# Fitting an antibody to an AlpA family phage regulatory protein

A tryptophan, the first of an adjacent pair in a helix near the C-terminus, marks the site on this AlpA family phage regulatory protein from Gammaproteobacteria. The binder is an antibody Fv. All structures and binding calls here come from prediction, and none has been measured.

Target sequence: MLHCSGQCERLVREADRRAITGVTRTLWWKMEREGLAPKRVRLSIHCVAWRLSDLLWWIEQRKAA

Starting design: VH: QVQLVQSGAEVKKPGSSVKVSCKASGGTSRFSSYSWVRQAPGQGLEWMGWIRHRSGYTNYAQKFQGRVIITADESSNTAYMELNSLKSEDTAVYYCAKESTKSSTSGGKKKYYLEDIWGQGTMVTVSS VL: DIVLTQTPLSLPVSLGDQASISCRSSQSVDDGLGVILLHWYLQKPGQSPKLLIYKVSNRASGVPDRFSGSGSGTDFTLKISRVEAEDLGVYFCSQLLGFKSITFGAGTKLELK

Modelled complex:
């Protein structure tokens, strides 16, 4: 999304979600079921993603100290 | 410096709706959230819901589910809270609050801190 | 919903006293990865709440070091080492567990004896 005004939303699939968050697939999906992680977006019956802005917010909450 | 300016006080009749605005000025944060919190006269703080900037993800307190709608307009940096089917018990000051993580550099190291800014509040009075 | 119980509800003090305010949650507010979004706010009369302490123990910008926060599990404490007149008002704790609902404690009024 090279032409967004710096606030464009991106959808991030599992491989990039794992790289961004550093959390294993198993733990992340458990956290999702428990309401502890950003809600997934279903792109199709077999394809899920997460909003980058939610993932970055989740990360930044951990950074703030 | 970021400021949140809310729309003015309102007097409403039972059964009507109110929509309060909350405009952020003096800067933007790419990963912030807007919460709406109300406070009845002489009472504590009651969280109503939030909206996450950019994603539009909303979450509402169970008490307000079905009556509250929280939205945001990215182009105007304004969040809105609409409360429907007003009752006298909805008389309160309504606050918006914007939470974001900021960074600064000190001694060549980047440090992250939480910024939490509240609007001035909007009095909504519901009476017949 | 997670209930936050603050004690005491009213805390009379003399200026210069040490003050301690408790916030107890009905369940753990740790997100399973060690992040605890438990915050403290001060609301002075006629003003909006202001963030004082975030994530248990971190002072917000401009907050004097006489304020400190601590706690773990379900028990959290705000301390003021030497109360000043500007510290009077109502203190609220808040929590957010993951992407669930925010809740507030009922408040603790810090007031002069």

HC and LC mark the binder's heavy and light chains, each numbered sequentially. Residues without a chain label belong to the target, and the tryptophan is W57. Each mutant is built on and compared with the incumbent, the best design so far.

## 1. HC F31I + HC S32A + HC T101V

In CDR-H1, HC F31 packs against S53, L56, W57 and E60, while HC S32 has no steady contact. In CDR-H3, HC T101 touches E60 and A64 and hydrogen-bonds to the E60 backbone. Are these mutations expected to increase affinity?

Prediction: Yes, an increase is expected, and this mutant becomes the incumbent.

HC I31 concentrates on L56 and W57, HC A32 grazes W57, and HC V101 keeps the packing without the hydrogen bond. HC S33 also gains contact with W57, and HC R54 with S53. Compact nonpolar side chains may suit this helix face, though the credit is shared.

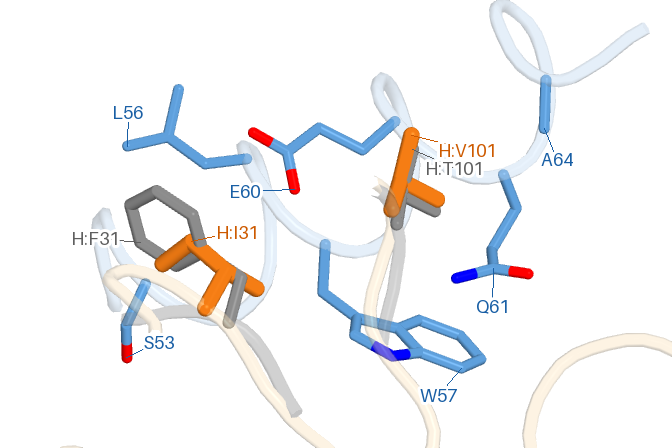
HC F31I + HC T101V near L56, W57, E60 and A64, with old side chains gray, new ones orange and target residues blue. Each close-up shows one of several predicted models, with close polar atoms joined by dashes; the description keeps to bonds found in a majority of the models.

## 2. HC R30K + HC A32M + LC V35K

HC R30 now has no steady contact, HC A32 brushes W57, and LC V35 in CDR-L1 rests on R62. What is the binding consequence?

Prediction: Greatly reduced binding.

No reliable pose emerges. Methionine may crowd W57, or lysine may be repelled by R62.

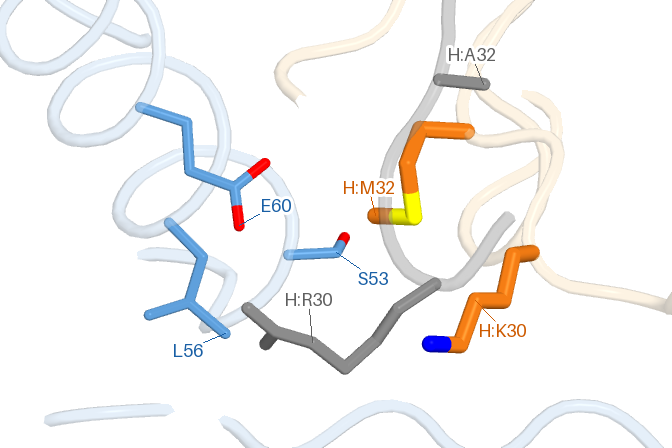
HC R30K + HC A32M near S53, L56 and E60, overlaid on the earlier pose.

## 3. HC I31F + HC V101T

HC I31 lies against L56 and W57, and HC V101 against E60 and A64. Would restoring the original residues be worthwhile?

Prediction: No, modelled binding declines.

Threonine regains its hydrogen bond to the E60 backbone, but phenylalanine touches S53 and L56 and misses W57. Since HC A32 remains, the isoleucine and valine appear to matter, at least as a pair.

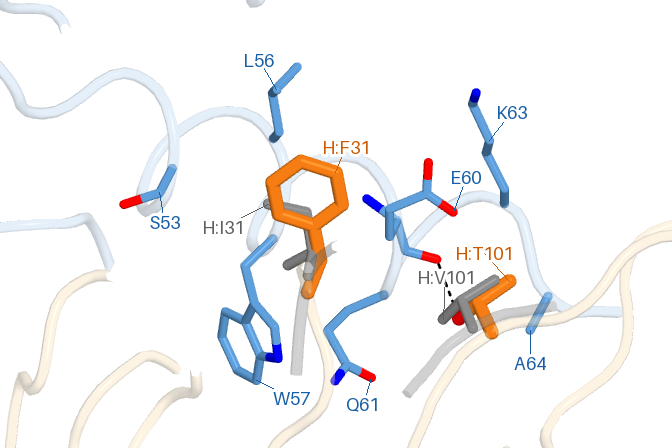
HC I31F + HC V101T near S53, L56, W57, E60 and A64.

## 4. HC I31F + LC V35F + LC V56A

HC I31 covers L56 and W57, LC V35 meets R62, and LC V56 in CDR-L2 has no regular partner. Claim: this mutant binds better than the incumbent. Agree or disagree?

Prediction: Disagree; it is predicted to bind worse.

Its placement is uncertain. Two rigid rings may fit poorly where branched aliphatic side chains sit.

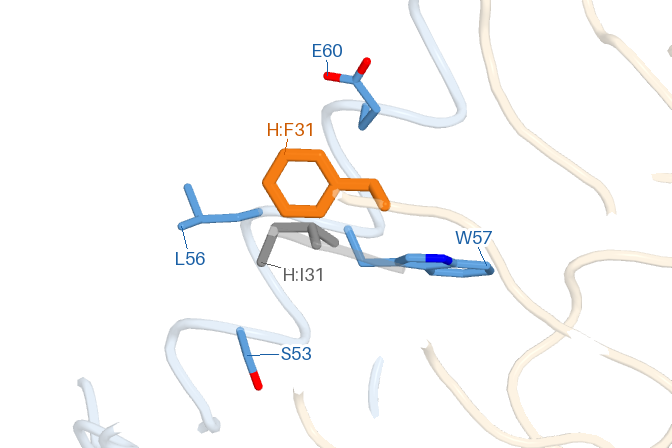
HC I31F near S53, L56, W57 and E60.

## 5. HC Y57R + HC Y112W

HC Y57 in CDR-H2 leans on K39. HC Y112 in CDR-H3 packs against K63 and shares a backbone hydrogen bond with A65. Do these mutations strengthen, weaken or preserve binding?

Prediction: They weaken it, by this estimate.

Tryptophan reproduces the contacts of HC Y112. Arginine forms a salt bridge with D54 but approaches the positive R51, and neighbouring HC R54 and HC S55 lose packing. Repulsion and a disturbed loop may outweigh the new bridge.

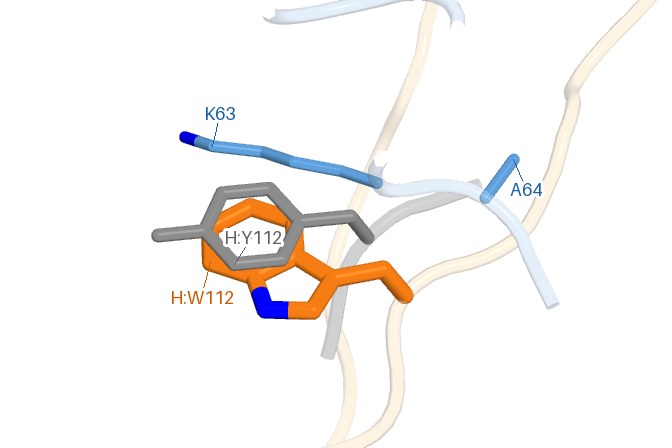
HC Y112W near K63 and A64.

## 6. LC L33F + LC L96F

LC L33 in CDR-L1 nestles against M31 and W58, and LC L96 in CDR-L3 just reaches W57. Is affinity expected to rise?

Prediction: No; a large decrease is expected.

The complex cannot be modelled with confidence. Both sites are hydrophobic, so the likelier problem is the size or shape of one or both rings.

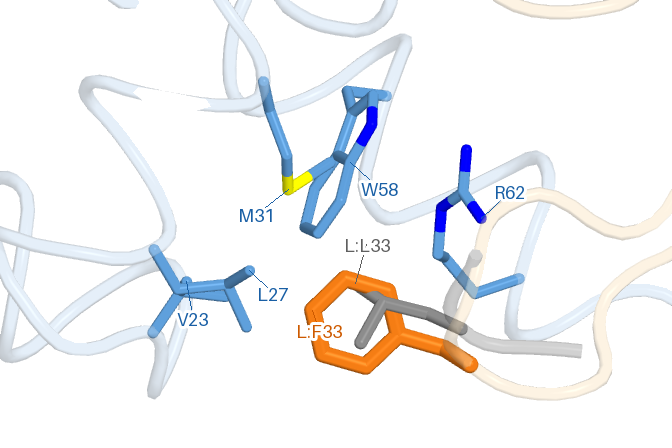
LC L33F near L27, M31, W58 and R62.

## 7. HC S55K + LC V35Y + LC N58F

HC S55 in CDR-H2 touches R51 and hydrogen-bonds to D54. LC V35 contacts R62, and LC N58 in CDR-L2 contacts A65. How does binding respond?

Prediction: Reduced binding.

There is no dependable pose to inspect. All three side chains grow, and lysine removes a short hydroxyl suited to D54, so crowding or a lost hydrogen bond could be responsible.

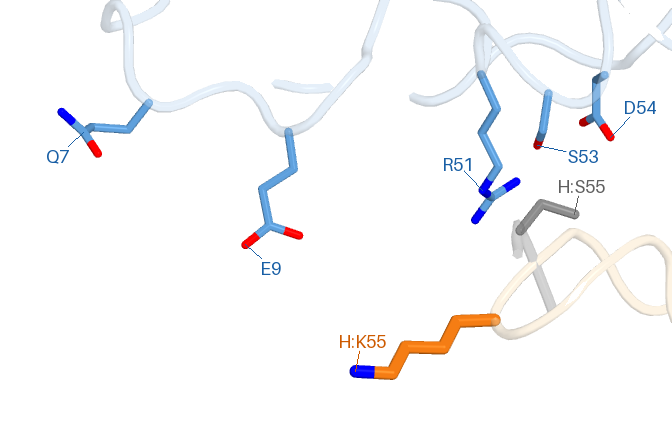
HC S55K near R51, S53 and D54.

## 8. LC G32L + LC V35L

In CDR-L1, LC G32 makes no lasting contact and LC V35 packs against R62. If adopted, would these mutations be worth keeping?

Prediction: Yes, modelled binding improves, and this mutant becomes the incumbent.

LC L32 reaches K30 and L36, while LC L35 spans Q61 and R62. LC L33 gains L27, and LC F99 gains L36. The leucines probably bury more nonpolar surface, including the hydrocarbon stems of polar residues. At LC 35, leucine adds reach without the charge or rings tried earlier.

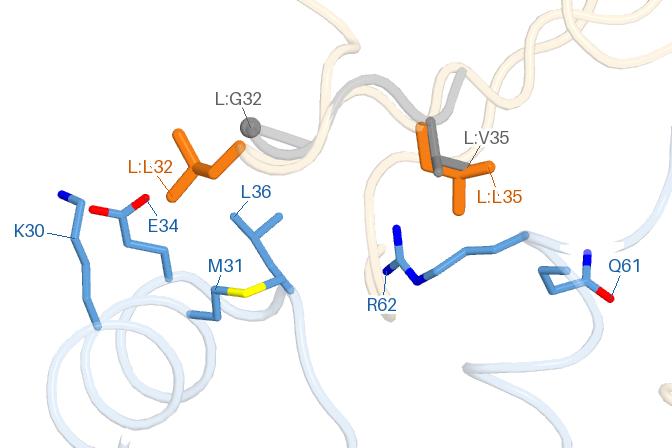
LC G32L + LC V35L near K30, L36, Q61 and R62.

## 9. HC Y113H + LC G98S

HC Y113 in CDR-H3 skims A64 and A65, and LC G98 in CDR-L3 skims G35 and L36. Claim: this mutant is the better binder. Agree or disagree?

Prediction: Disagree; it is expected to bind far worse.

Histidine only grazes A64. Serine hydrogen-bonds to W58 and the L36 backbone, but adjacent LC F99 loses its backbone hydrogen bond with G35 and its packing on L36. Glycine may allow a loop shape worth more than the added bonds.

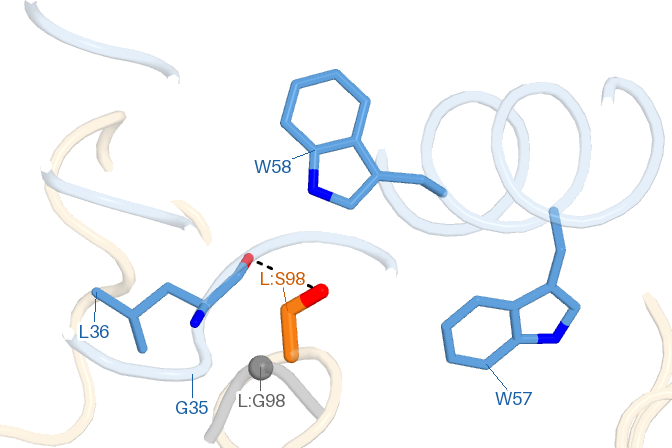
LC G98S near G35, L36, W57 and W58.

## 10. HC S33N + LC L37E + LC L97N

HC S33 lightly touches W57, LC L37 lightly touches Q61, and LC L97 in CDR-L3 packs against L36. What is the best estimate of the effect on binding?

Prediction: It weakens sharply, by this estimate.

HC N33 packs against W57 and LC E37 stays marginal, while LC N97 hardly reaches G35 and L36. LC K55 and LC K100 lose hydrogen bonds to the R62 and E34 backbones, respectively. Making two leucines polar probably loosens the light chain's fit, despite some new packing elsewhere.

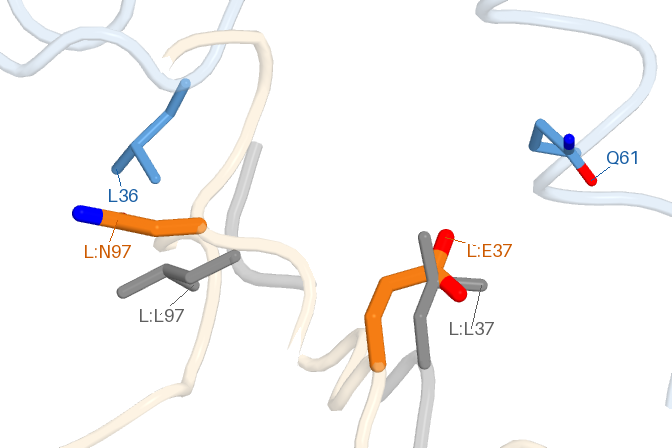
LC L97N + LC L37E near L36 and Q61.

## 11. LC L33F + LC L35G + LC L37V

LC L33 contacts L27, M31 and W58, LC L35 covers Q61 and R62, and LC L37 brushes Q61. Should these CDR-L1 mutations increase affinity?

Prediction: No; a steep drop is expected.

No convincing arrangement is found. Glycine removes a packing side chain, and LC L33F may again fit badly, although it is never tested alone.

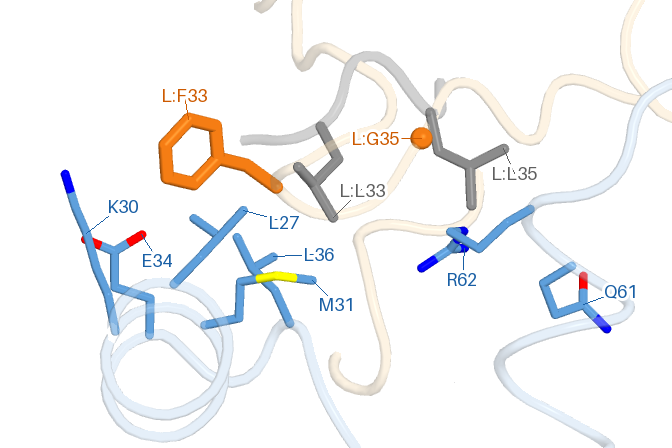
LC L33F + LC L35G near L27, M31, Q61 and R62.

## 12. HC R52H + HC R54T + LC D31Y

In CDR-H2, HC R52 packs against W57 and forms a salt bridge with D54, while HC R54 touches S53. LC D31 forms a salt bridge with R62. What follows for binding?

Prediction: Strongly reduced binding.

The pose is unresolved. Both bridging charges disappear together, so the loss cannot be assigned to either, or separated from the changes in shape.

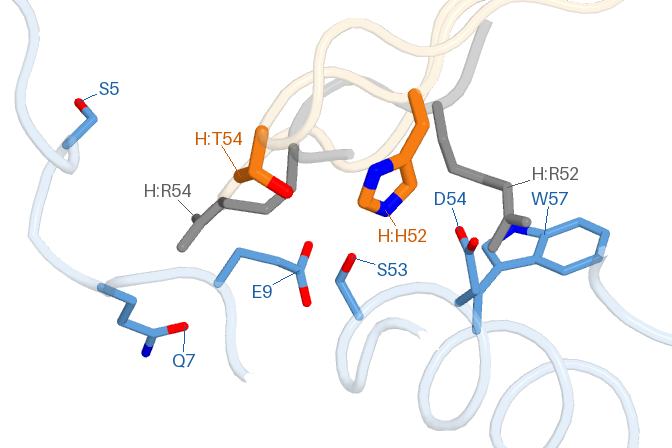
HC R52H + HC R54T near S53, D54 and W57, overlaid on the earlier pose.

## 13. HC R52I + HC Y113E

HC R52 bridges to D54 and lies against W57, and HC Y113 sits at the fringe of A64 and A65. Would these mutations be worth keeping?

Prediction: Yes, modelled binding improves, and this mutant becomes the incumbent.

Isoleucine gives up the salt bridge but stays on W57. LC L96 now packs there too, and the HC S55 backbone hydrogen-bonds to S53. Glutamate only grazes A64. Closer nonpolar packing around W57 is a plausible cause, though neither mutation is isolated. The bridge to D54 appears dispensable.

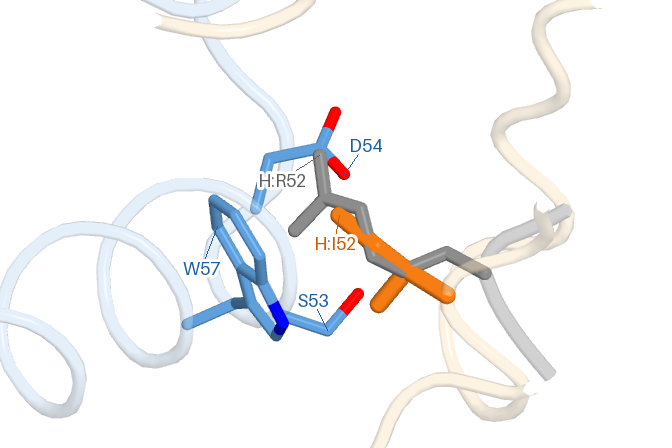
HC R52I near S53, D54 and W57.

## 14. HC V101T + HC L114S

In CDR-H3, HC V101 packs against E60 and A64, and HC L114 just touches A64. Claim: this mutant outperforms the incumbent. Agree or disagree?

Prediction: Disagree; computed binding is worse.

Threonine merely brushes E60, and serine has no steady contact. LC Y54 and LC K55 both lose A64, with the lysine hydrogen-bonding to the K63 backbone instead. Nonpolar neighbours probably help hold the target's tail in place.

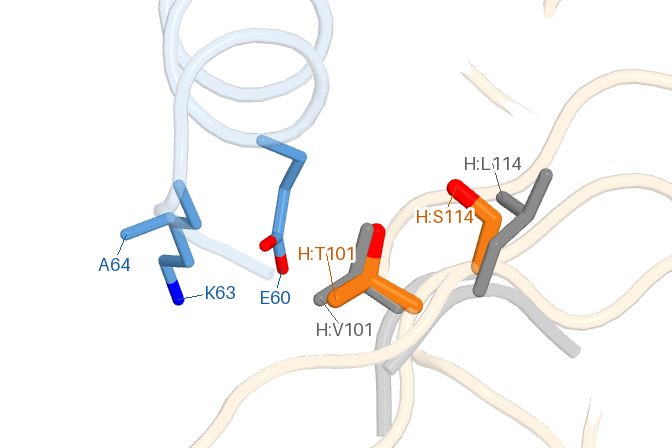
HC V101T + HC L114S near E60, K63 and A64.

## 15. HC S55E + LC L32I

HC S55 hydrogen-bonds to D54 and, through its backbone, to S53. LC L32 lies against K30 and L36. Is binding strengthened, weakened or preserved?

Prediction: Greatly weakened, by this estimate.

The model offers no trustworthy pose. Glutamate replaces a hydrogen-bond donor with a negative charge beside D54, and isoleucine's earlier branch may not reproduce leucine's fit.

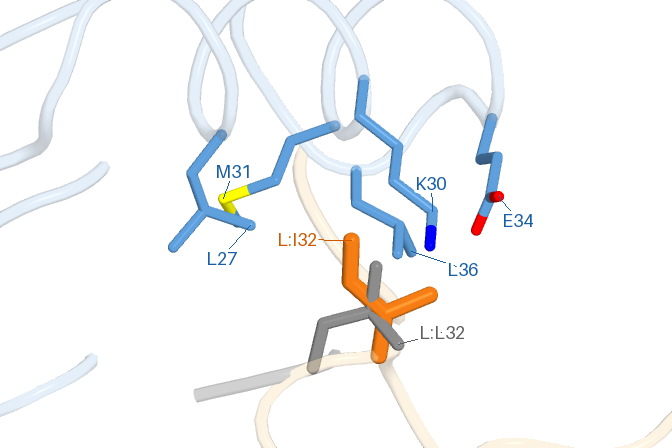
LC L32I near K30, M31 and L36.

## 16. HC S55V + HC L114G

HC S55 bonds with S53 and D54, and HC L114 makes glancing contact with A64. Is an increase in affinity expected?

Prediction: No; a large decrease is expected.

The binder has no well-defined placement. Valine cannot donate serine's side-chain hydrogen bond, and glycine may loosen CDR-H3. Positive, negative and nonpolar replacements of HC S55 all appear in losing mutants, suggesting that its small hydroxyl matters, though other mutations accompany each.

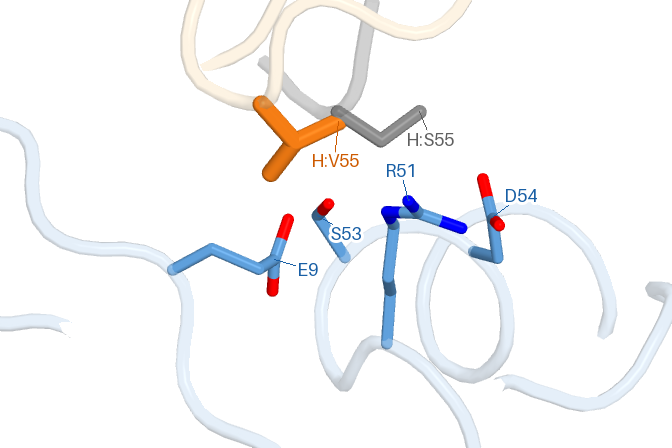
HC S55V near R51, S53 and D54, overlaid on the earlier pose.

## 17. HC I31F + LC L32G

HC I31 packs against L56 and W57, and LC L32 against K30 and L36. What does reverting both do to binding?

Prediction: Reduced binding.

Phenylalanine meets L56 and E60 but again misses W57, and glycine leaves no steady contact. Lost packing on both sides of the site is the likely reason.

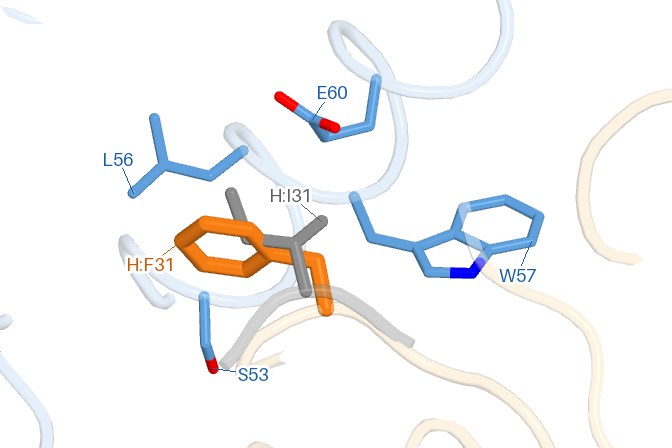
HC I31F near S53, L56, W57 and E60.

## The resulting design

Mutant 13 is the best overall, carrying HC F31I + HC S32A + HC R52I + HC T101V + HC Y113E + LC G32L + LC V35L. It is predicted to bind far better than the starting design, with moderate confidence in the interface.

Final design: VH: QVQLVQSGAEVKKPGSSVKVSCKASGGTSRIASYSWVRQAPGQGLEWMGWIIHRSGYTNYAQKFQGRVIITADESSNTAYMELNSLKSEDTAVYYCAKESVKSSTSGGKKKYELEDIWGQGTMVTVSS VL: DIVLTQTPLSLPVSLGDQASISCRSSQSVDDLLGLILLHWYLQKPGQSPKLLIYKVSNRASGVPDRFSGSGSGTDFTLKISRVEAEDLGVYFCSQLLGFKSITFGAGTKLELK

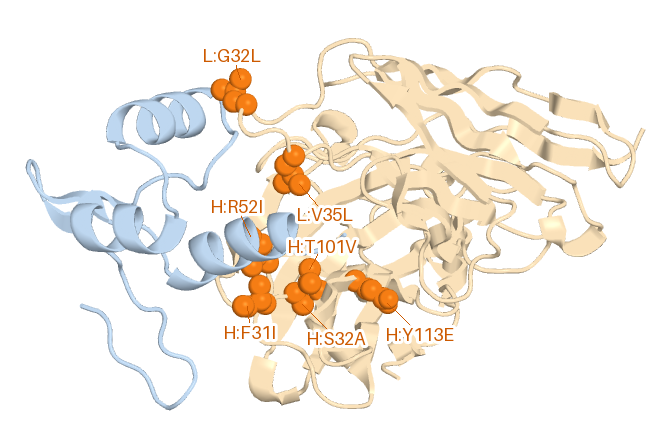
The final complex, with the target pale blue, the binder pale orange and side chains that differ from the start as orange spheres.

## What this target wants

The predictions favor nonpolar packing around W57, supplied by HC I31, HC W50, HC I52, LC L96 and LC F99. They also favor leucines at LC 32, 33, 35 and 97, covering K30, M31, L36, W58, Q61 and R62, and valine at HC 101 against E60 and A64.

The best model keeps selected polar contacts: HC S55 with D54, LC D31 with R62, and hydrogen bonds from LC K55, LC F99, LC K100 and HC Y112 to the target backbone. Glycine at LC 98 may protect the one made by LC F99.

Because mutations come in groups, the warnings are inferences. The predictions disfavor aromatic rings at HC 31, LC 33 and LC 35, positive charge near R51 or R62, replacing HC S55, and trading packing leucines for polar residues or glycine. An added hydrogen bond or salt bridge is not expected to help if the surrounding fit suffers.